# A nanobody against a DUF6538 domain

The chemical problem at this site is to cover a largely nonpolar surface, built from helices and a neighbouring strand, while accommodating the glutamate, lysine and histidine set into it. The target is a DUF6538 domain-containing protein from Comamonadaceae, and the binder is a nanobody. Every structure and effect on binding here is a prediction, presumably reasonable but never measured.

Target sequence: MNQATVTRFPGVHRRADSGIYQFGLRAPQDLLAHFPSGWAIRASLKTSDLKEANAKAKALHAEWSGMCNSS

Starting nanobody: QVQLVESGGGLVQAGGSLRLSCAASGNIHFLISMGWYRQTPGSQRELVATIRVNGGVFAGNTNYVDSVKGRFTISGDNAKNTVYLQMSSLKPEDTAVYYCNLGFRFFVLGIRYDYWGQGTQVTVSS

Backbone model:
Amino acid sequence: MNQATVTRFPGVHRRADSGIYQFGLRAPQDLLAHFPSGWAIRASLKTSDLKEANAKAKALHAEWSGMCNSS
Amino acid sequence: QVQLVESGGGLVQAGGSLRLSCAASGNIHFLISMGWYRQTPGSQRELVATIRVNGGVFAGNTNYVDSVKGRFTISGDNAKNTVYLQMSSLKPEDTAVYYCNLGFRFFVLGIRYDYWGQGTQVTVSS
């Protein structure tokens, strides 16, 4: 089994003070009026493990994308 | 996609009444609350009133900021996914932009997010 370097999923950031990962997703331009902070998502991933953080962030991104594309 | 339609603002004399409405539609199956916040220039948005949504039904669990208790009533119409804010005994201090807020919970991690209306001006003249 090849071992690959784990990179951060886009929007995943590690907090320096705690080592806990956060996920940020910018609000789309056409919805910006509905998200005055500028963020569609900005939340703790509640983990210090990068692989777990990436999995959670990818799942949140997929759920968000489904909500935006479904009627 | 979520759709949100606000109406009902305007100019009214002190002691008067207004009724705000906020209709939600589209992808709203994870909606857990609806309500209003208000904002004056230079301040952050202040909670005015919220009502809990449970399984697509407006529950009787309401929350109000102290300054509007006894004067404002939030209610919901399940058939229309619409909430109303009945504002009575209006005071000049109630003058603000009122924003409808939709509260949602992601299935993943149970994270709450907020979806905001464009706002409607309420002006109470003395």
């Amino acid at each position: 089994m090849n071992q690959a370097t784990v990179t951060r999923f886009p929007g995943v950031h590690r907090r320096a003070d705690s080592g806990i990962y956060q996920f940020g997703l910018r609000a789309p331009q056409d919805l910006l009026a509905h998200f005055p902070s500028g963020w569609a998502i900005r939340a703790s991933l509640k983990t210090s493990d990068l692989k777990e953080a990436n999995a959670k962030a990818k799942a949140l991104h997929a759920e968000w994308s489904g909500m935006c594309n479904s009627s | 996609q979520v759709q949100l339609v606000e109406s009902g603002g305007g100019l009214v004399q002190a002691g008067g009444s207004l009724r705000l409405s906020c209709a939600a539609s589209g992808n709203i199956h994870f909606l857990i609350s609806m309500g209003w916040y208000r904002q004056t220039p230079g301040s952050q948005r202040e909670l005015v009133a919220t009502i809990r949504v449970n399984g697509g039904v407006f529950a009787g669990n309401t929350n109000y900021v102290d300054s509007v208790k006894g004067r404002f009533t939030i209610s919901g119409d399940n058939a229309k996914n619409t909430v109303y804010l009945q504002m009575s005994s209006l005071k000049p201090e109630d003058t603000a932009v009122y924003y409808c807020n939709l509260g949602f919970r992601f299935f993943v991690l149970g994270i709450r997010y907020d979806y905001w209306g464009q706002g409607t001006q309420v002006t109470v003249s003395s």

Numbering is sequential along each chain, with no antibody scheme applied. In the starting model, the nanobody's CDR3 loop lies across the target's helix from Lys56 to Met67 and reaches the strand at Ile41 and Ala43. The binder's Tyr115 and framework Trp116 meet the target's His34, while Asn27 in CDR1 hydrogen-bonds to the backbone of the target's Met67. This design is the first running best.

## 1. F107R and Y115T

After F107R and Y115T, the binder is predicted to hold the target far more loosely than the running best does. Both positions are in CDR3. Phe107 uses its backbone to bond to the target's Glu63, whereas Tyr115 hydrogen-bonds to His34 and rests against His34 and Phe35. The variant has no reliable placement, and this pair alone cannot assign blame.

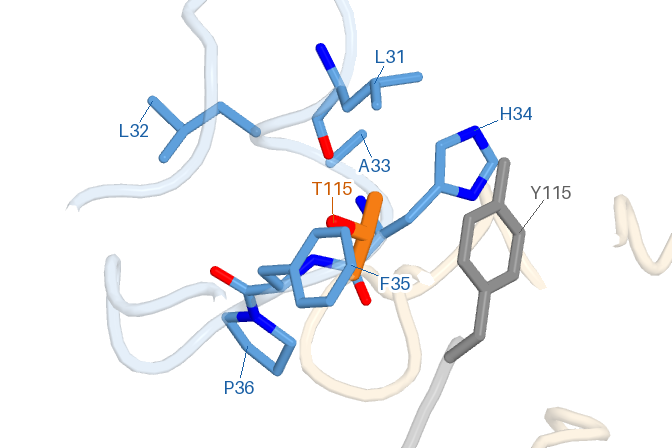
Y115T laid onto the earlier pose near His34, Phe35 and Pro36, with the old side chain gray, the new one orange and target residues blue. These views use one predicted model apiece and draw its polar contacts as dashes; only those that persist from model to model count as bonds in the text.

## 2. L109Y

With L109Y in place, predicted binding is weaker than for the running best. Leu109, in CDR3, lies against the target's Leu45 and Lys56. Tyrosine keeps only Lys56, and the neighbouring Val108 loses the target's Leu60, so the longer ring probably fits poorly and shifts the loop.

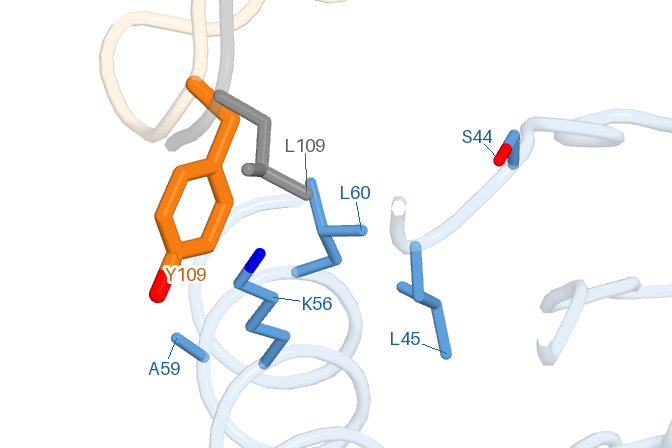
L109Y with target Leu45, Lys56 and Leu60.

## 3. F106A and V108M

The computed outcome for F106A with V108M, against the running best, is a loss. In CDR3, Phe106 spans the target's Ile41, Leu60, Glu63, Trp64 and Met67, while Val108 sits on Ala59 and Leu60. The model cannot settle where the variant binds. Alanine may leave a hollow, methionine may crowd the helix, or both.

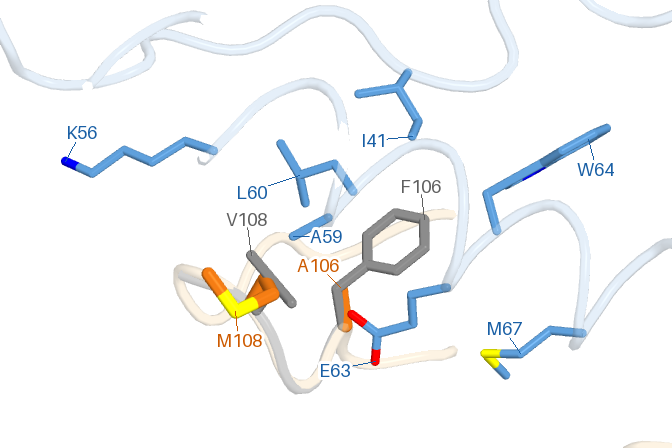
F106A and V108M with target Ile41, Ala59, Leu60, Glu63, Trp64 and Met67.

## 4. V108E and I111D

After V108E and I111D, the modelled grip is much looser than that of the running best. Val108 and its CDR3 neighbour Ile111 both touch the target's Leu60, with Ile111 also covering Ala43. No dependable complex emerges, plausibly because carboxylates must shed water to occupy this nonpolar patch, close to the acidic Glu63.

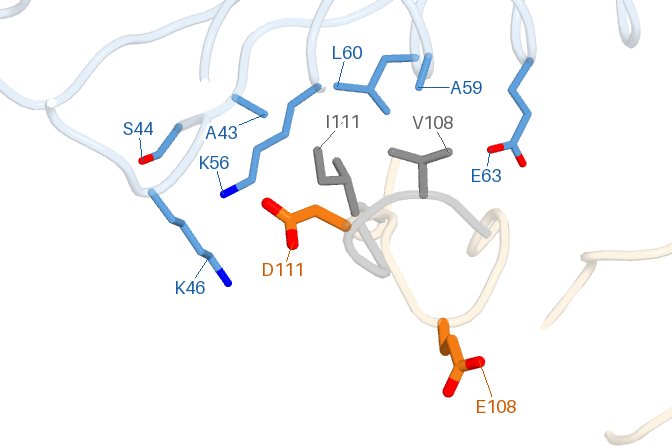
V108E and I111D laid onto the earlier pose, near target Ala43, Ala59, Leu60 and Glu63.

## 5. F106D and Y115T

With F106D and Y115T, binding is expected to be far weaker than for the running best. The pose is too uncertain to read. Aspartate would bring charge into the greasy hollow by the target's Ile41 and Trp64, but its cost cannot be separated from losing the ring beside His34.

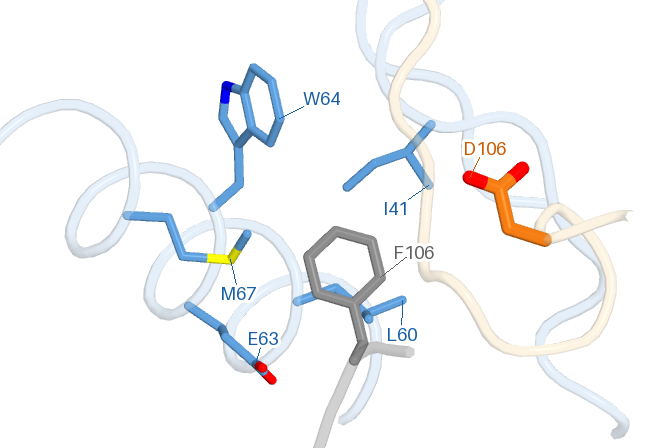
F106D laid onto the earlier pose, among target Ile41, Leu60, Glu63, Trp64 and Met67.

## 6. I111S and Y115F

For I111S with Y115F, the prediction is a loss relative to the running best. Serine only grazes the target's Ala43 and gives up Leu60. Phenylalanine stays against His34 and Phe35 but lacks tyrosine's hydrogen bond to His34. Either subtraction could account for the result.

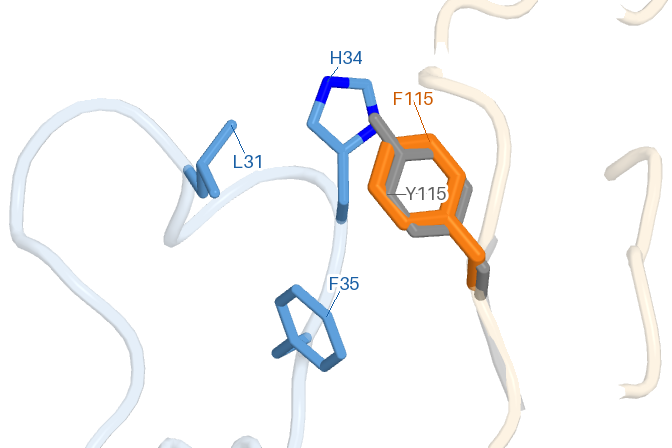
Y115F with target Leu31, His34 and Phe35.

## 7. Y115T

After Y115T alone, the binder is predicted to hold on far more loosely than the running best. Again there is no trustworthy pose. Threonine has a hydroxyl but presumably lacks the reach and flat face to engage the target's His34 and Phe35. This change could by itself explain variants 1 and 5, which therefore say little about F107R or F106D.

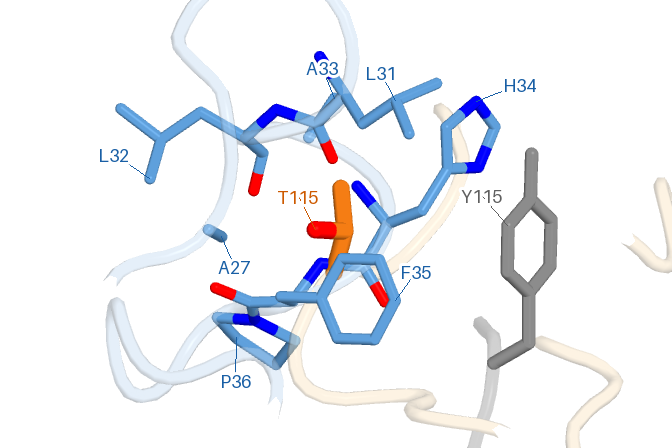
Y115T laid onto the earlier pose, beside target His34, Phe35 and Pro36.

## 8. F106L and F107R

With F106L and F107R in place, computed binding is stronger than for the running best. Leucine keeps the target's Ile41, Glu63 and Met67 but releases Leu60 and Trp64. Arginine retains the backbone bond to Glu63 and now also lies against that residue, where opposite charges may help.

Elsewhere, the binder's Asn27 gains a bond to the backbone of Gly66 and Tyr113 reaches Cys68, while Gln1 loses its bond to Ser70. The loop may simply seat better, though neither change can claim sole credit. Both are carried forward.

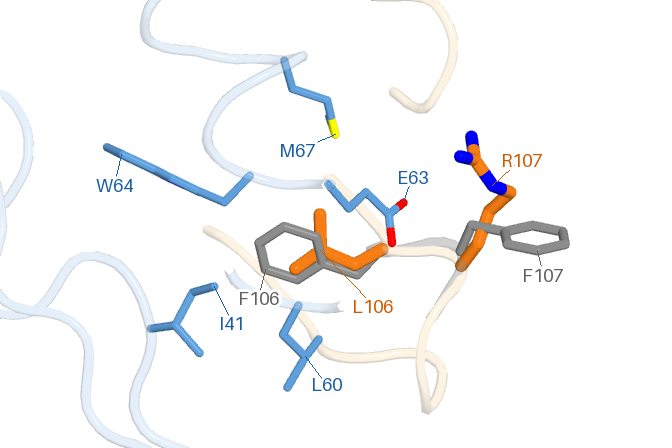
F106L and F107R with target Ile41, Leu60, Glu63, Trp64 and Met67.

## 9. Y113V

The modelled outcome for Y113V, compared with the running best, is a gain. Tyr113, in CDR3, presses against the target's Phe35, Trp64 and Cys68, whereas valine only brushes Phe35, Ala40, Ile41 and Trp64. The contacts do not explain the improvement, although relief of crowding is possible. Val113 joins the running best.

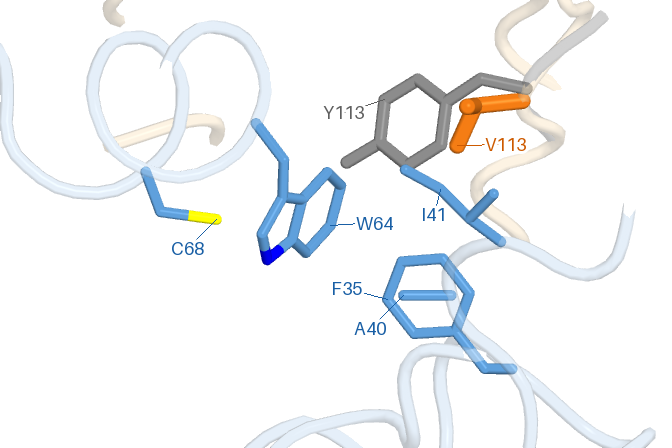
Y113V with target Phe35, Ala40, Ile41, Trp64 and Cys68.

## 10. R107V

After R107V, the predicted hold is about as tight as that of the running best. Valine loses the side-chain contact with the target's Glu63 but preserves the backbone bond, suggesting that the positive charge contributes little. Arg107 stays.

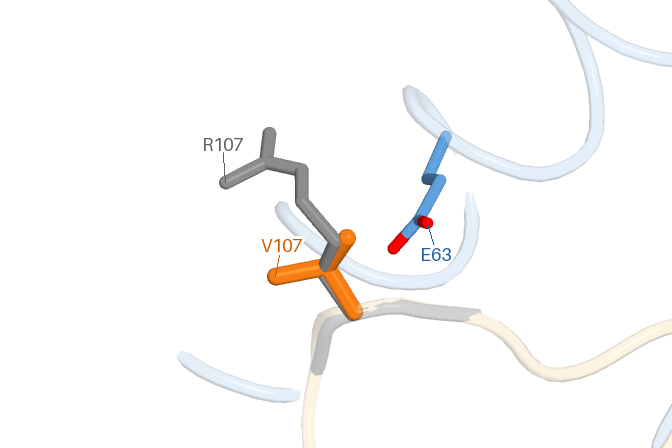
R107V beside target Glu63.

## 11. I111F

With I111F, expected binding is weaker than for the running best. Isoleucine bridges the target's strand and helix through Ala43 and Leu60. Phenylalanine instead lies along the strand, on Ile41, Arg42 and Ala43, and the binder's Leu106 loses Ile41. The ring appears too bulky to make the same bridge.

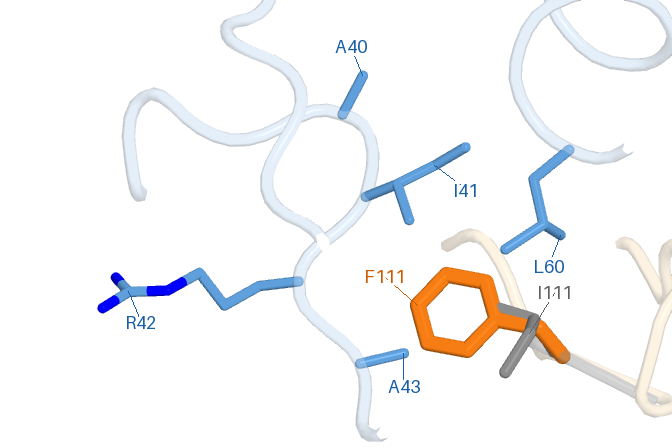
I111F with target Ile41, Arg42, Ala43 and Leu60.

## 12. F30S

For F30S, the computed result against the running best is a gain. Phe30, in CDR1, leans on the target's Glu63 and Met67. Serine makes no lasting contact, and the binder's Leu106 loses Ile41, so the contacts offer no explanation. Perhaps the ring hinders seating against the helix. Ser30 is carried forward.

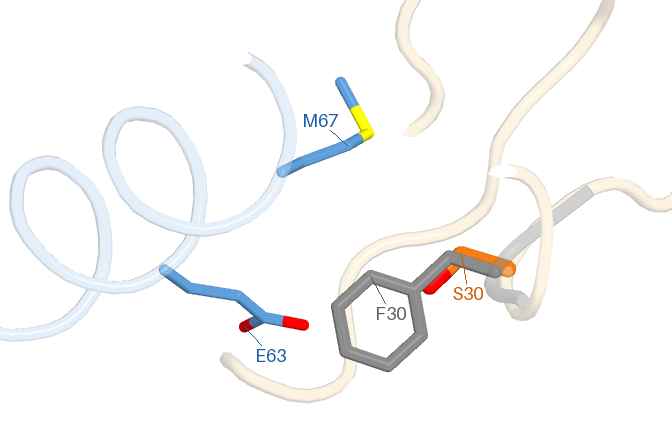
F30S with target Glu63 and Met67.

## 13. F104W

After F104W, the binder is modelled as holding more loosely than the running best. Either ring at this CDR3 position touches the target's Met67. With tryptophan, the binder's Leu106 picks up Ile41 and Met67, but Asn27 no longer rests against Met67. The indole may disturb how the loops share that methionine.

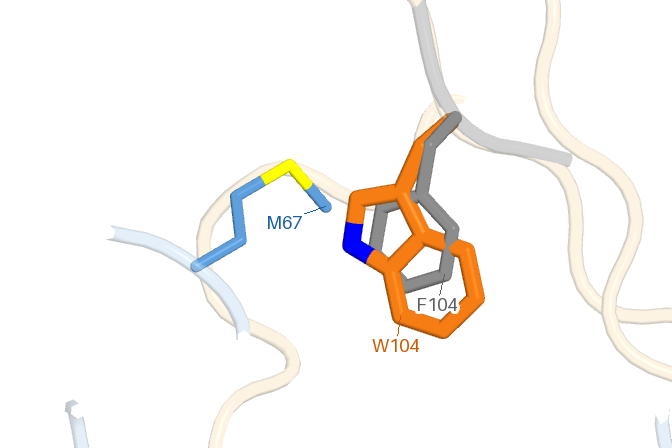
F104W beside target Met67.

## 14. L106W and D114E

With L106W and D114E, predicted binding is weaker than for the running best. Leu106 by now touches only the target's Glu63, and tryptophan adds Ile41, Leu60, Trp64 and Met67. Position 114, also in CDR3, skims His34 and Phe35 with either acid. The binder's Val2 and Tyr115 gain Met67, while Asn27 loses its bond there. Broader contact brings no benefit, perhaps through crowding, but the changes are not separated.

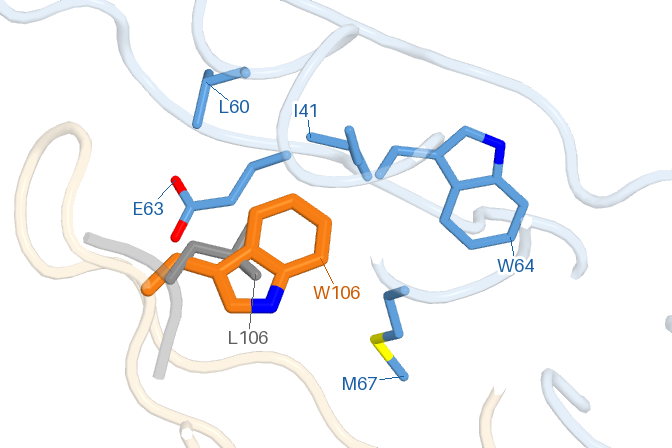
L106W among target Ile41, Leu60, Glu63, Trp64 and Met67.

## 15. D114W

The predicted outcome for D114W, relative to the running best, is a wash. Tryptophan, like aspartate, hardly reaches the target's His34 and Phe35, so this side chain probably points away. The binder's Val2 replaces Asn27 in bonding to the backbone of Met67, with no evident net cost. Asp114 stays.

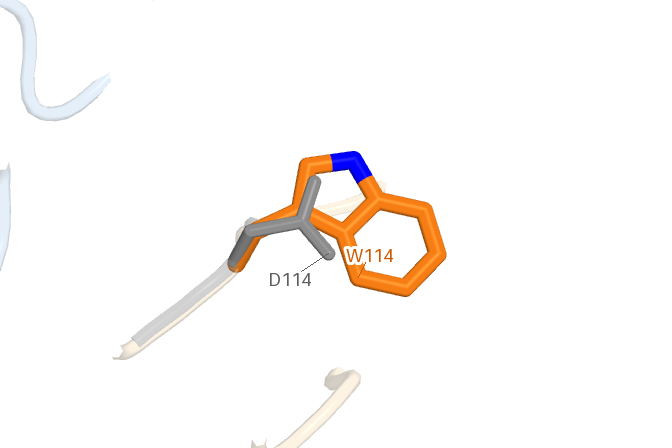
D114W, with no target residue close enough to be drawn.

## 16. I111L

After I111L, the expected grip is about as tight as that of the running best. Leucine preserves the bridge between the target's Ala43 and Leu60 and adds Ile41. A branched aliphatic group of this size seems sufficient. Ile111 stays.

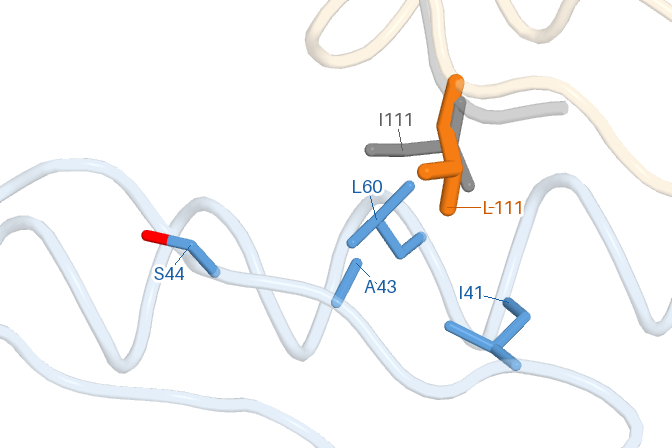
I111L with target Ile41, Ala43 and Leu60.

## 17. L109G and I111P

With L109G and I111P, modelled binding is weaker than for the running best. Glycine abandons the target's Leu45 and Lys56, while proline keeps Ala43 and Leu60. Despite some new contacts elsewhere, the binder's Arg107 loses its backbone bond to Glu63 and Val108 leaves Ala59 and Leu60. Both changes alter backbone preferences, so either could be reshaping the loop.

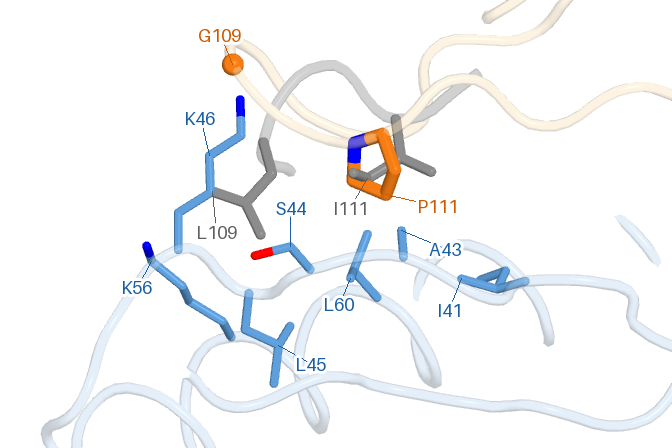
L109G and I111P with target Ala43, Leu45, Lys56 and Leu60.

## 18. F104L and V113A

For F104L with V113A, the computed result is a loss against the running best. Leucine still touches the target's Met67, but alanine withdraws from Phe35, Ile41 and Trp64, only grazing Ala40. The binder's Gln1 engages Ser70, and Val2 again takes over the Met67 bond from Asn27. Either smaller side chain may leave space unfilled.

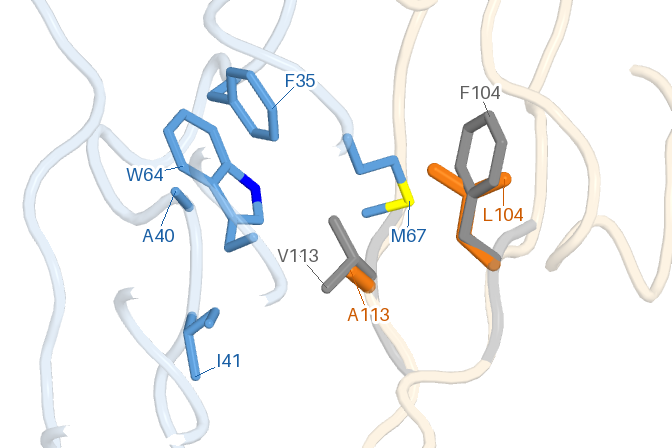
F104L and V113A with target Phe35, Ala40, Ile41, Trp64 and Met67.

## 19. I28T and V108T

After I28T and V108T, the binder is predicted to hold about as tightly as the running best. Position 28, in CDR1, has no persistent target contact either way. Thr108, shaped like valine, keeps Ala59, Leu60 and the backbone bond to Glu63, and adds Lys56 and a side-chain bond to Glu63. That bond may merely repay the cost of taking a hydroxyl out of water. Neither change is kept.

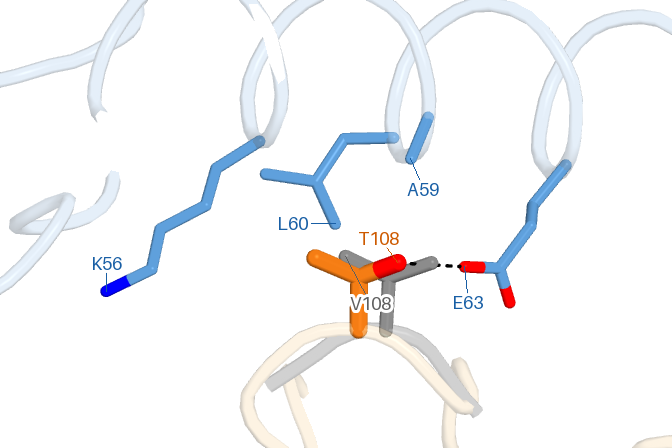
V108T with target Lys56, Ala59, Leu60 and Glu63.

## What this target wants

The best design overall is variant 12, carrying F30S, F106L, F107R and Y113V. Its interface is confidently modelled, and it is predicted to bind far better than the start.

Final nanobody: QVQLVESGGGLVQAGGSLRLSCAASGNIHSLISMGWYRQTPGSQRELVATIRVNGGVFAGNTNYVDSVKGRFTISGDNAKNTVYLQMSSLKPEDTAVYYCNLGFRLRVLGIRVDYWGQGTQVTVSS

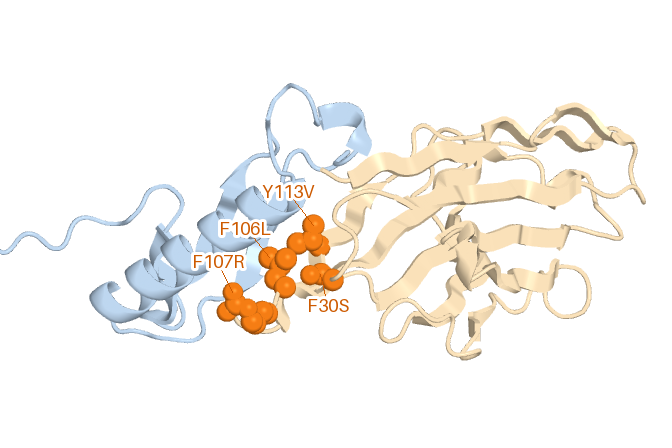
The final complex, with the target pale blue, the binder pale orange and side chains that differ from the start as orange spheres.

The predictions favor a CDR3 anchored at two places. Tyr115 supplies a ring and hydroxyl to the target's His34 and Phe35, alongside framework Trp116, and the backbone at 107 and 108 bonds to Glu63. Around these anchors they favor moderate aliphatic side chains: valine or similarly shaped threonine at 108, leucine at 109 against Leu45 and Lys56, and isoleucine or leucine at 111 between Ala43 and Leu60. Phe104 and Asn27 cover Met67.

They also favor less bulk in places, with serine at 30, valine at 113 and leucine at 106, the last introduced only alongside Arg107. Positions 107 and 114 appear tolerant. The choices to avoid are threonine at 115, tyrosine at 109, phenylalanine at 111 and tryptophan at 104. Acids on the nonpolar patch and glycine or proline within the loop also look unfavorable, though they appear only in pairs of changes. On this surface, fit seems to matter more to predicted binding than the sheer amount of contact.